A binder for this site on a LicD family protein from Lactobacillaceae has a mixed chemical problem to solve. The surface is mostly helical, with exposed leucines, valines and isoleucines lying among lysines and an arginine, so greasy patches have to be covered without stranding the positive charges beside them.

Target sequence: MVEKQSALYSGLKDIQAKEFDVFQALLMLFEKYHLKYFITGGTVLGARYYKDFIPYDDDIDVCLSRKDYNLFLKKLYKEIPSPYLVEHYSLDEMFKYTIIRVENTSIDITEVSDPEKKVSHPSIDIAPLDGVPTNLLLRKLYFTRLLVLRGILTAYYSESINPNKDRSFKEKALISFLRMSGKVSKKLINPTKVKTSIDKILSKYDCQTSVLAGTYMGAYRDREMIPSKIWGRGKRYEFRGIKVRGPEDIEKYIKTVYGGFKELDETEAMKARHYVIRG

Starting binder, a 94-residue helical minibinder: MDSDDDDDLERKERGIRFIKKMFRLLADMVKDLFKMLKKGASAEELRREMERYMRLLEEEARKYGDNPLMRDLYEEMRDFFKEIMEFFLNYAER

Here is the predicted structure of the unmutated complex.
């Protein structure tokens, strides 16, 4: 029991190191071609308060300007060296996510509680940075359209709906409707076309000319659709011994996206970490 | 306070009414196309009905005025209709 918990904690730091290796490879490419990128999300918090990962976090969050995101996906990804693997639905129809993922295949990881022991790898997601329409009514319609398409993907990839007991009549009716809708959805839906449609909609509004900009398909969705001036030209911050580009107004970023910073309970974070390194 | 504020409110209310009408029309189209698929309609038959809905959308939009906001709202709804139509066409062509 003690040895097992020590391995889980140790595995966290090894996973962080392997993700950082991916990040450094990406940064070399970004610097070589002068790509406009920003760290985002929890990586901003980590840089600001720890100059490193948040202690229990194993994610690095990154975005590229729309122009450079498209350039990376169109051709620059081919320069990413082994053992890193670039994934996107335009490269592989079986890839279920909507944005770029770069995996470090030098180490296998798996969820301890996964009965199938599926192999995965430490990875970084890269999201595009896009603007939104200025008119509030048009913006509401714009987000409603995106929400519907995203919901269609969720229904498509939903494996099952739990038929749990202790349900009201209305809940039982809703569950039956969702099961029937899900069955029909799979026959009607080409998920690659839905993802392409979402990306096309997001590409419509340029971040440099929009009042708000963010990474809608990233981890924080419309919470990162924030005043474009917060992103600005960017500014360099220390992260794990190197300088990385983040939002120009880092304090306003954290206040707007997170409402401030709250540290997580170390014990709860460690209990949630169930990955082990495979040999 | 001047008449510009009243004009802005009127334009917003008109835009909201348009959006509500368009979602109602979208729902009607989804029900109609689903019924047609259940009866074994061909992709060509679906396309003809889709063209009818696109004409209805355009005709309805003209009732709400010709200004930049209404054009932008129309284009967003038109594209949304087309995306939904593609689901039915993909199924029918399998």
């Amino acid at each position: 029991m003690v040895e097992k918990q020590s391995a889980l904690y140790s595995g966290l730091k090894d996973i962080q190191a392997k993700e950082f290796d991916v990040f450094q490879a990406l940064l070399m490419l970004f610097e070589k071609y002068h790509l406009k990128y920003f760290i985002t999300g929890g990586t901003v918090l980590g840089a600001r308060y720890y100059k490193d990962f948040i202690p229990y976090d194993d994610d690095i969050d990154v975005c590229l300007s729309r122009k450079d995101y498209n350039l990376f996906l169109k051709k620059l990804y081919k320069e990413i060296p082994s053992p890193y693997l670039v994934e996107h639905y335009s490269l592989d129809e079986m890839f279920k996510y909507t944005i770029i993922r770069v995996e470090n295949t030098s180490i296998d990881i798996t969820e301890v509680s996964d009965p199938e022991k599926k192999v995965s790898h430490p990875s970084i997601d890269i999201a595009p940075l896009d603007g939104v329409p200025t008119n509030l009514l048009l913006r509401k319609l714009y987000f409603t359209r995106l929400l519907v398409l995203r919901g269609i993907l969720t229904a498509y990839y939903s494996e099952s709906i739990n038929p749990n007991k202790d349900r009201s009549f209305k809940e039982k009716a809703l569950i039956s409707f969702l099961r029937m809708s899900g069955k029909v959805s799979k026959k009607l839906i080409n998920p690659t076309k839905v993802k392409t449609s979402i990306d096309k909609i997001l590409s419509k509004y340029d971040c440099q000319t929009s009042v708000l900009a963010g990474t809608y398909m990233g981890a924080y969705r419309d919470r990162e659709m924030i005043p474009s001036k917060i992103w600005g030209r960017g500014k360099r911050y220390e992260f794990r011994g190197i300088k990385v580009r983040g939002p120009e107004d880092i304090e306003k970023y954290i206040k707007t996206v997170y409402g401030g910073f709250k540290e997580l309970d170390e014990t709860e974070a460690m209990k949630a970490r169930h990955y082990v390194i495979r040999g | 306070m001047d008449s510009d504020d009243d004009d802005d409110l009127e334009r917003k209310e008109r835009g909201i009414r348009f959006i509500k009408k368009m979602f109602r029309l979208l729902a009607d189209m989804v029900k109609d196309l689903f019924k047609m698929l259940k009866k074994g309609a061909s992709a060509e038959e679906l396309r003809r009905e889709m063209e009818r809905y696109m004409r209805l959308l355009e005709e309805e939009a003209r009732k709400y005025g010709d200004n930049p906001l209404m054009r932008d709202l129309y284009e967003e709804m038109r594209d949304f209709f087309k995306e939904i139509m593609e689901f039915f066409l993909n199924y029918a062509e399998r």

All structures and effects of edits here come from computational prediction, not from measurement. Each mutant is built on the running best and compared with it.

## Mutant 1: Asp7

The edit is isoleucine in place of Asp7, which sits in the binder's first helix and has no stable contact with the target. This variant's predicted affinity is maintained. Isoleucine finds no partner either, which probably explains the indifference, and the starting design remains the running best.

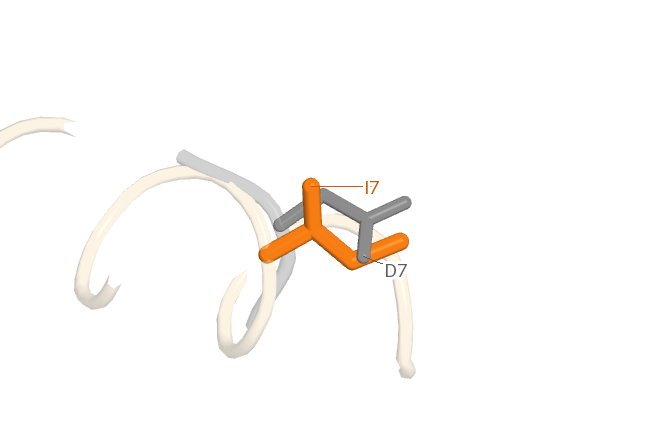
Isoleucine (orange) in place of Asp7 (gray), with no target residue, blue in other close-ups, near enough to draw. The close-ups each come from a single predicted structure, whose polar contacts are dashed; the discussion ignores those that don't recur across predictions.

## Mutant 2: Asp4

Next is alanine in place of Asp4, another first-helix residue with no lasting target contact. Incorporating it is not expected to alter affinity. Alanine also stays out of the interface, so this charge looks dispensable. The edit is not kept.

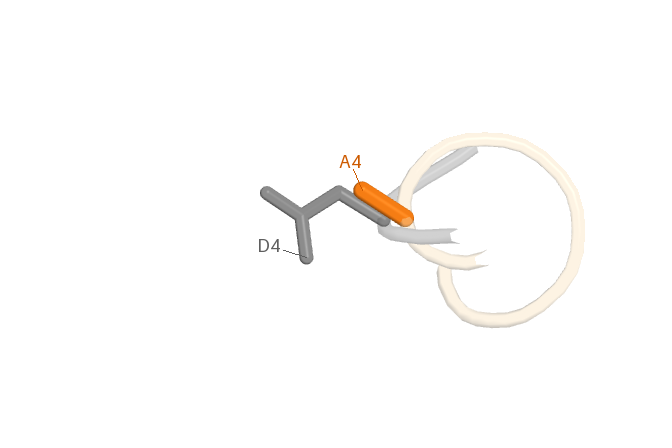
Alanine in place of Asp4, with no target residue close enough to show.

## Mutant 3: Glu83

This mutant has proline in place of Glu83, a third-helix residue that forms a salt bridge with target Arg145. When you put proline here, predicted affinity falls sharply. No reliable bound arrangement emerges, so there are no new contacts to read. Proline removes the charge and lacks the backbone NH that a helix uses for hydrogen bonding, and either could be responsible. It is dropped.

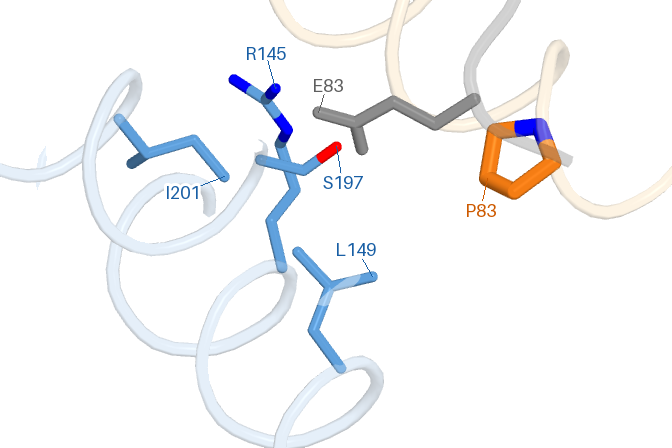
Proline in place of Glu83, beside target Arg145, Leu149, Ser197 and Ile201.

## Mutant 4: Glu83 again

Now try aspartate in place of Glu83, the same partner of target Arg145. The way I see it, this is a predicted gain for binding. Asp83 keeps the salt bridge and also rests against target Leu149. Elsewhere, binder Glu76 meets target Tyr142, binder Glu86 pairs with target Lys193, and binder Phe87 reaches target Ile189. The shorter acid may let the helix settle closer while still satisfying the arginine. This becomes the running best.

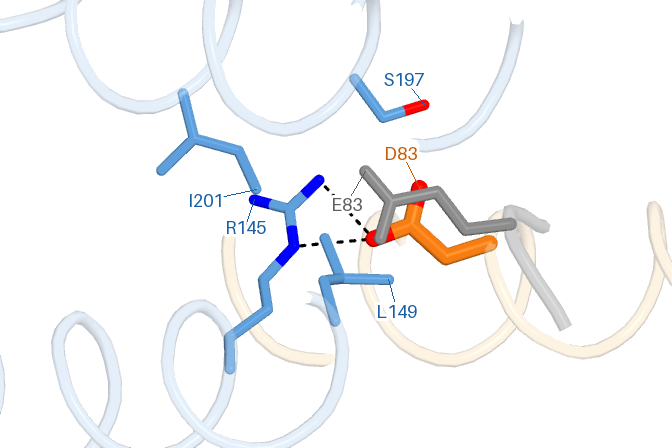
Aspartate in place of Glu83, beside target Arg145, Leu149, Ser197 and Ile201.

## Mutant 5: Tyr91

Here we have asparagine in place of Tyr91, which lies against target Lys187 and Leu188 near the end of the third helix. The variant's computed affinity decreases greatly. Asn91 still touches Leu188 and hydrogen bonds to its backbone, but no longer reaches Lys187. Packing also disappears between binder Arg94 and target Lys187, and between binder Phe87 and target Ile152. A hydrogen bond apparently cannot replace the ring's broad coverage, and tyrosine stays.

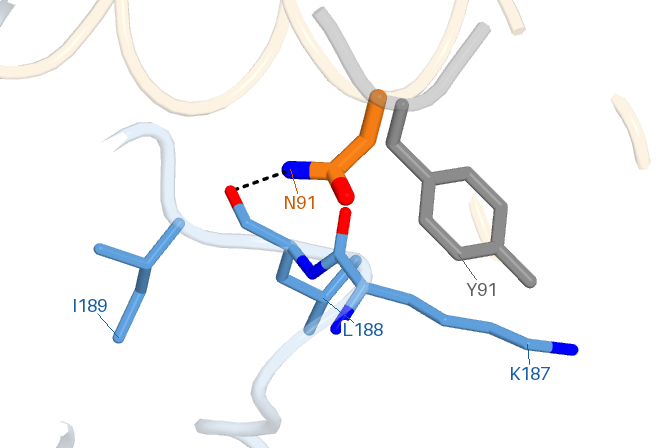
Asparagine in place of Tyr91, with target Lys187, Leu188 and Ile189.

## Mutant 6: Lys12

The edit is methionine in place of Lys12, a first-helix residue that only grazes target Leu137. Incorporating it is predicted to reduce affinity. Methionine is just as peripheral, while binder Glu76 loses target Tyr142 and binder Phe87 loses target Leu188 and Ile189. The local contacts don't explain those distant losses. Lysine is retained.

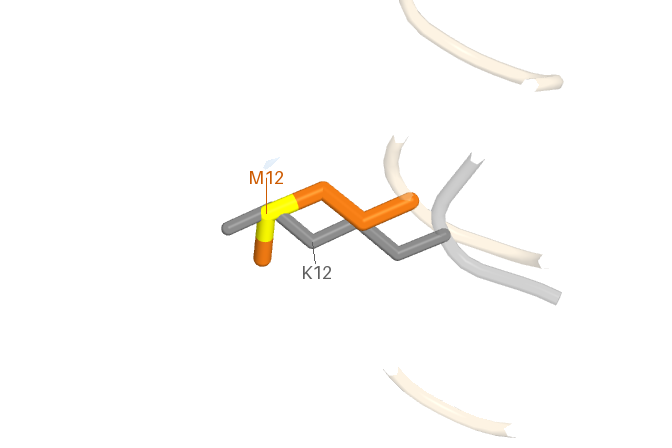
Methionine in place of Lys12, with no target residue near enough to draw.

## Mutant 7: Ile19 and Glu76

This one combines tryptophan in place of Ile19 with tyrosine in place of Glu76. From the first helix, Ile19 touches target Leu137. From the third, Glu76 lies against target Leu138, Leu141 and Tyr142 and forms salt bridges with Arg145 and Lys204. When you put both into the binder, modelled affinity falls steeply, and no dependable complex is predicted. Crowding by tryptophan and loss of the acid are both plausible causes, but they can't be separated. Neither edit is kept.

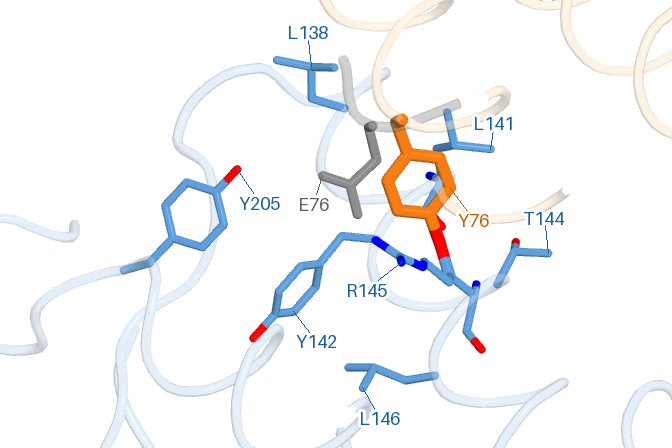
Tyrosine in place of Glu76, with target residues including Leu138, Leu141, Tyr142 and Arg145.

## Mutant 8: Phe34 and Asn90

Take alanine in place of Phe34 together with histidine in place of Asn90. First-helix Phe34 contacts target Leu188, and third-helix Asn90 hydrogen bonds to target Lys193. I read the prediction as a non-event for binding. Ala34 hardly reaches Leu188, while His90 rests on target Asn190 and Lys193. Among other shifts, binder Leu37 picks up target Leu188 and binder Phe23 gains target Val148, but binder Ile16 and Ile19 leave target Leu137. The gains and losses may cancel, and the running best is unchanged.

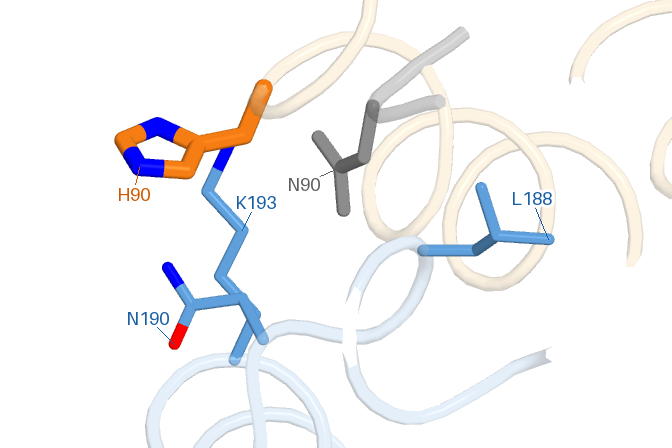
Histidine in place of Asn90, with target Leu188, Asn190 and Lys193.

## Mutant 9: Leu73 and Phe87

Both edits fall in the third helix: phenylalanine in place of Leu73 and tyrosine in place of Phe87. Leu73 covers target Leu137 and Leu138, while Phe87 sits among target Ile152, Leu188, Ile189 and Val194. The variant's predicted affinity decreases greatly, and its placement on the target becomes uncertain. Extra bulk at 73 or a hydroxyl in the greasy patch around 87 could be to blame. Both are discarded.

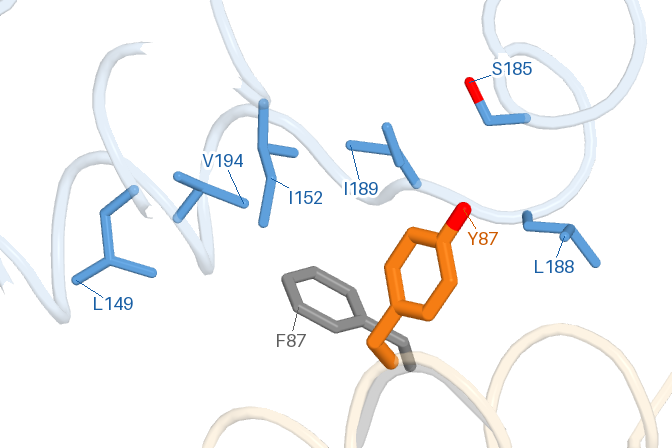
Tyrosine in place of Phe87, with target residues including Ile152, Leu188, Ile189 and Val194.

## Mutant 10: Leu69

This mutant carries phenylalanine in place of Leu69, a third-helix residue touching target loop residue Asn135. Incorporating it is expected to reduce affinity substantially. The ring keeps Asn135 and adds target Leu137, but binder Glu76 loses target Tyr142. Perhaps the larger side chain nudges the helix out of position, though the contacts hardly account for so large a drop. Leucine stays.

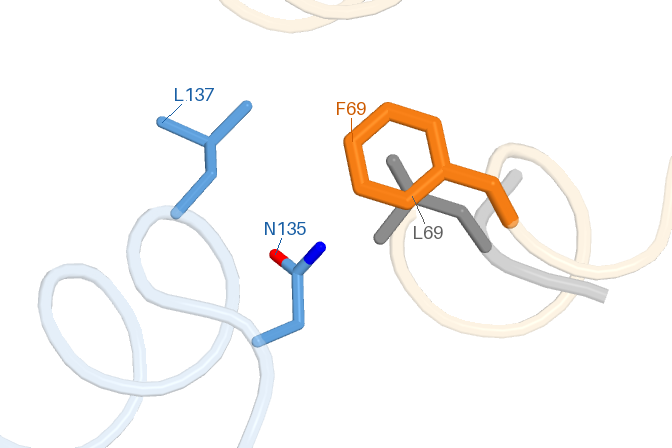
Phenylalanine in place of Leu69, with target Asn135 and Leu137.

## Mutant 11: Phe80

Consider tryptophan in place of Phe80, which rests on target Arg145 and Val148 midway along the third helix. When you put it in, computed affinity falls a long way. Trp80 keeps Arg145 but trades Val148 for target Thr144. Binder Asp79 gains a salt bridge to Arg145, while binder Glu76 loses target Tyr142. The bigger ring probably fits this spot poorly, and it is not carried forward.

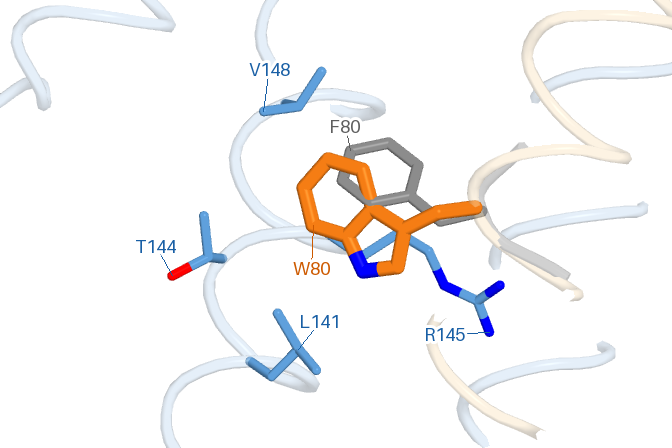
Tryptophan in place of Phe80, with target Leu141, Thr144, Arg145 and Val148.

## Mutant 12: Glu76, Glu86 and Phe87

The third helix gets tyrosine in place of Glu76, glutamine in place of Glu86 and tyrosine in place of Phe87. Glu76 pairs with target Arg145 and Lys204, Glu86 pairs with target Lys193, and Phe87 occupies the patch around target Leu188. The way I see it, this is a heavy predicted loss for binding. There is no trustworthy complex to inspect. Neutralizing acids that face positive charges is a likely cost, but no edit is isolated, and none is kept.

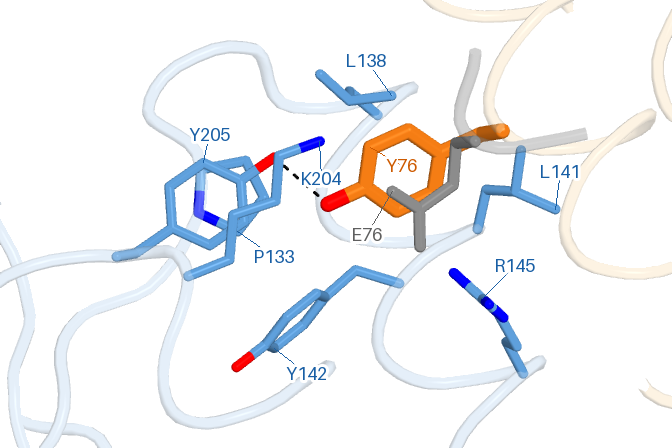
Tyrosine in place of Glu76, with target residues including Leu138, Tyr142, Arg145 and Lys204.

## Mutant 13: Leu73, Asp79 and Phe87

The same helix now has glutamate in place of Leu73, methionine in place of Asp79 and tryptophan in place of Phe87. Leu73 contacts target Leu137 and Leu138, Asp79 just brushes target Arg145, and Phe87 touches target Ile152, Leu188, Ile189 and Val194. This variant's modelled affinity decreases sharply, with no convincing binding geometry. A charge against leucines or an oversized ring at 87 could each explain it. The running best stands.

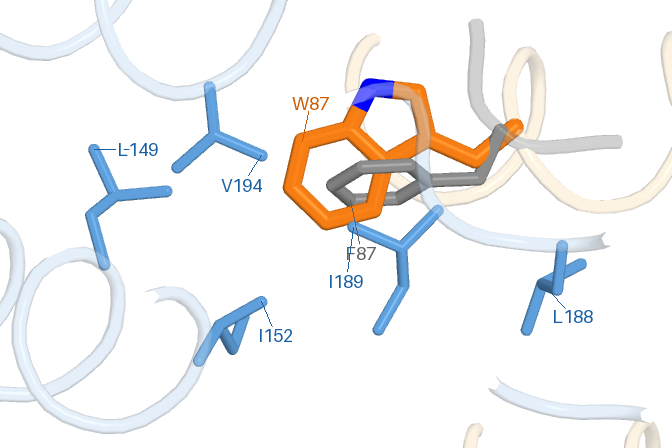
Tryptophan in place of Phe87, with target Leu149, Ile152, Leu188, Ile189 and Val194.

## Mutant 14: Asp8 and Ile16

In the first helix, we have alanine in place of Asp8 and lysine in place of Ile16. Asp8 has no persistent target contact, and Ile16 touches target Leu137. Incorporating the pair is predicted to boost affinity. Ala8 stays out of the interface, while Lys16 still lies against Leu137, presumably through its hydrocarbon stem. The contacts don't explain the gain or say which edit produces it. Both enter the running best.

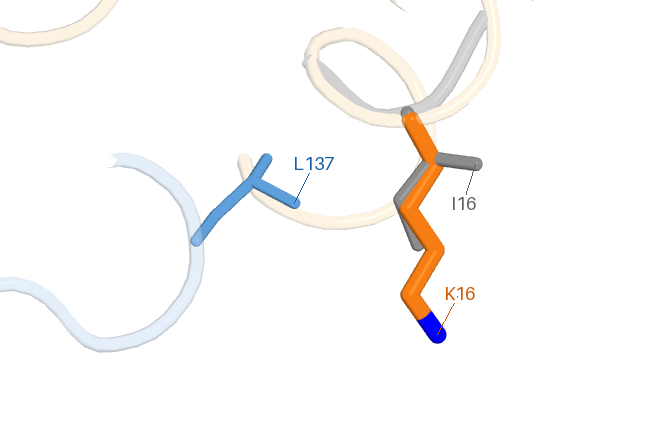
Lysine in place of Ile16, with target Leu137.

## Mutant 15: Asp28, Phe87 and Ala92

The edits are glutamate in place of Asp28, isoleucine in place of Phe87 and phenylalanine in place of Ala92. Neither first-helix Asp28 nor third-helix Ala92 holds a target contact, whereas Phe87 meets target Ile152, Leu188, Ile189 and Val194. When you put these into the binder, predicted affinity rises.

Ile87 touches only Leu188, and Glu28 and Phe92 find no steady partner. Binder Asn90 gives up its hydrogen bond to target Lys193 for one to the backbone of Leu188, and nestles against that residue and target Asn190. A smaller side chain at 87 may let this end of the helix approach more closely, though the credit belongs to the set. All three are kept.

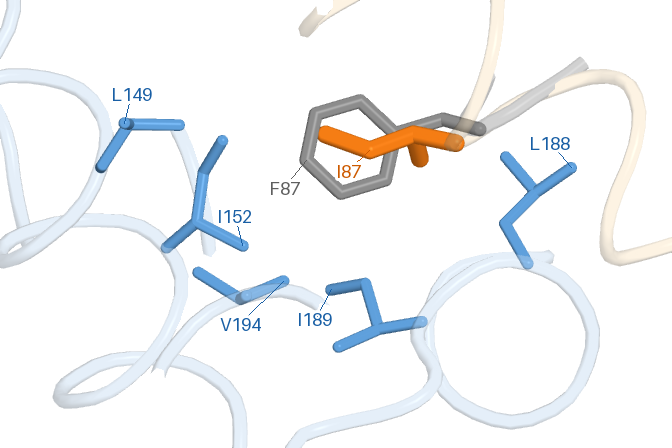
Isoleucine in place of Phe87, with target Leu149, Ile152, Leu188, Ile189 and Val194.

## What this target wants

Mutant 15 is the best overall, with predicted binding far better than the start. It carries Ala8, Lys16, Glu28, Asp83, Ile87 and Phe92.

Final sequence: MDSDDDDALERKERGKRFIKKMFRLLAEMVKDLFKMLKKGASAEELRREMERYMRLLEEEARKYGDNPLMRDLYEEMRDFFKDIMEIFLNYFER

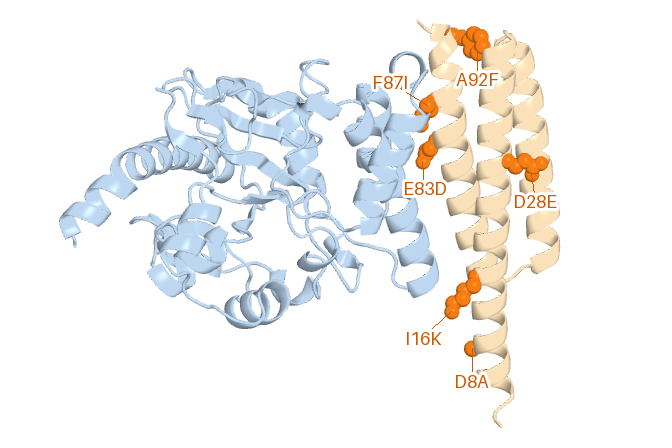
The whole final complex, with the target pale blue, the binder pale orange and side chains that differ from the start as orange spheres.

The predictions favor an interface carried by the binder's third helix, with acids set among hydrophobic residues. Binder Glu76 and Asp83 engage target Arg145, with Glu76 also reaching Lys204, while binder Glu86 and Glu93 pair with target Lys193. At 83, the shorter acid is preferred.

For packing, they favor leucine at 69, phenylalanine at 80 and tyrosine at 91, each supported by a single-edit comparison. Leucine at 73 and isoleucine at 87 are supported only by combined edits. Binder Ile19, Phe23 and Met77 add hydrophobic cover over target Leu141.

The predictions argue against proline at 83, larger side chains at 69 or 80, a small polar residue at 91 and methionine at 12. More tentatively, they disfavor removing the acid at 76, putting bulk or charge at 73, and enlarging the ring at 87.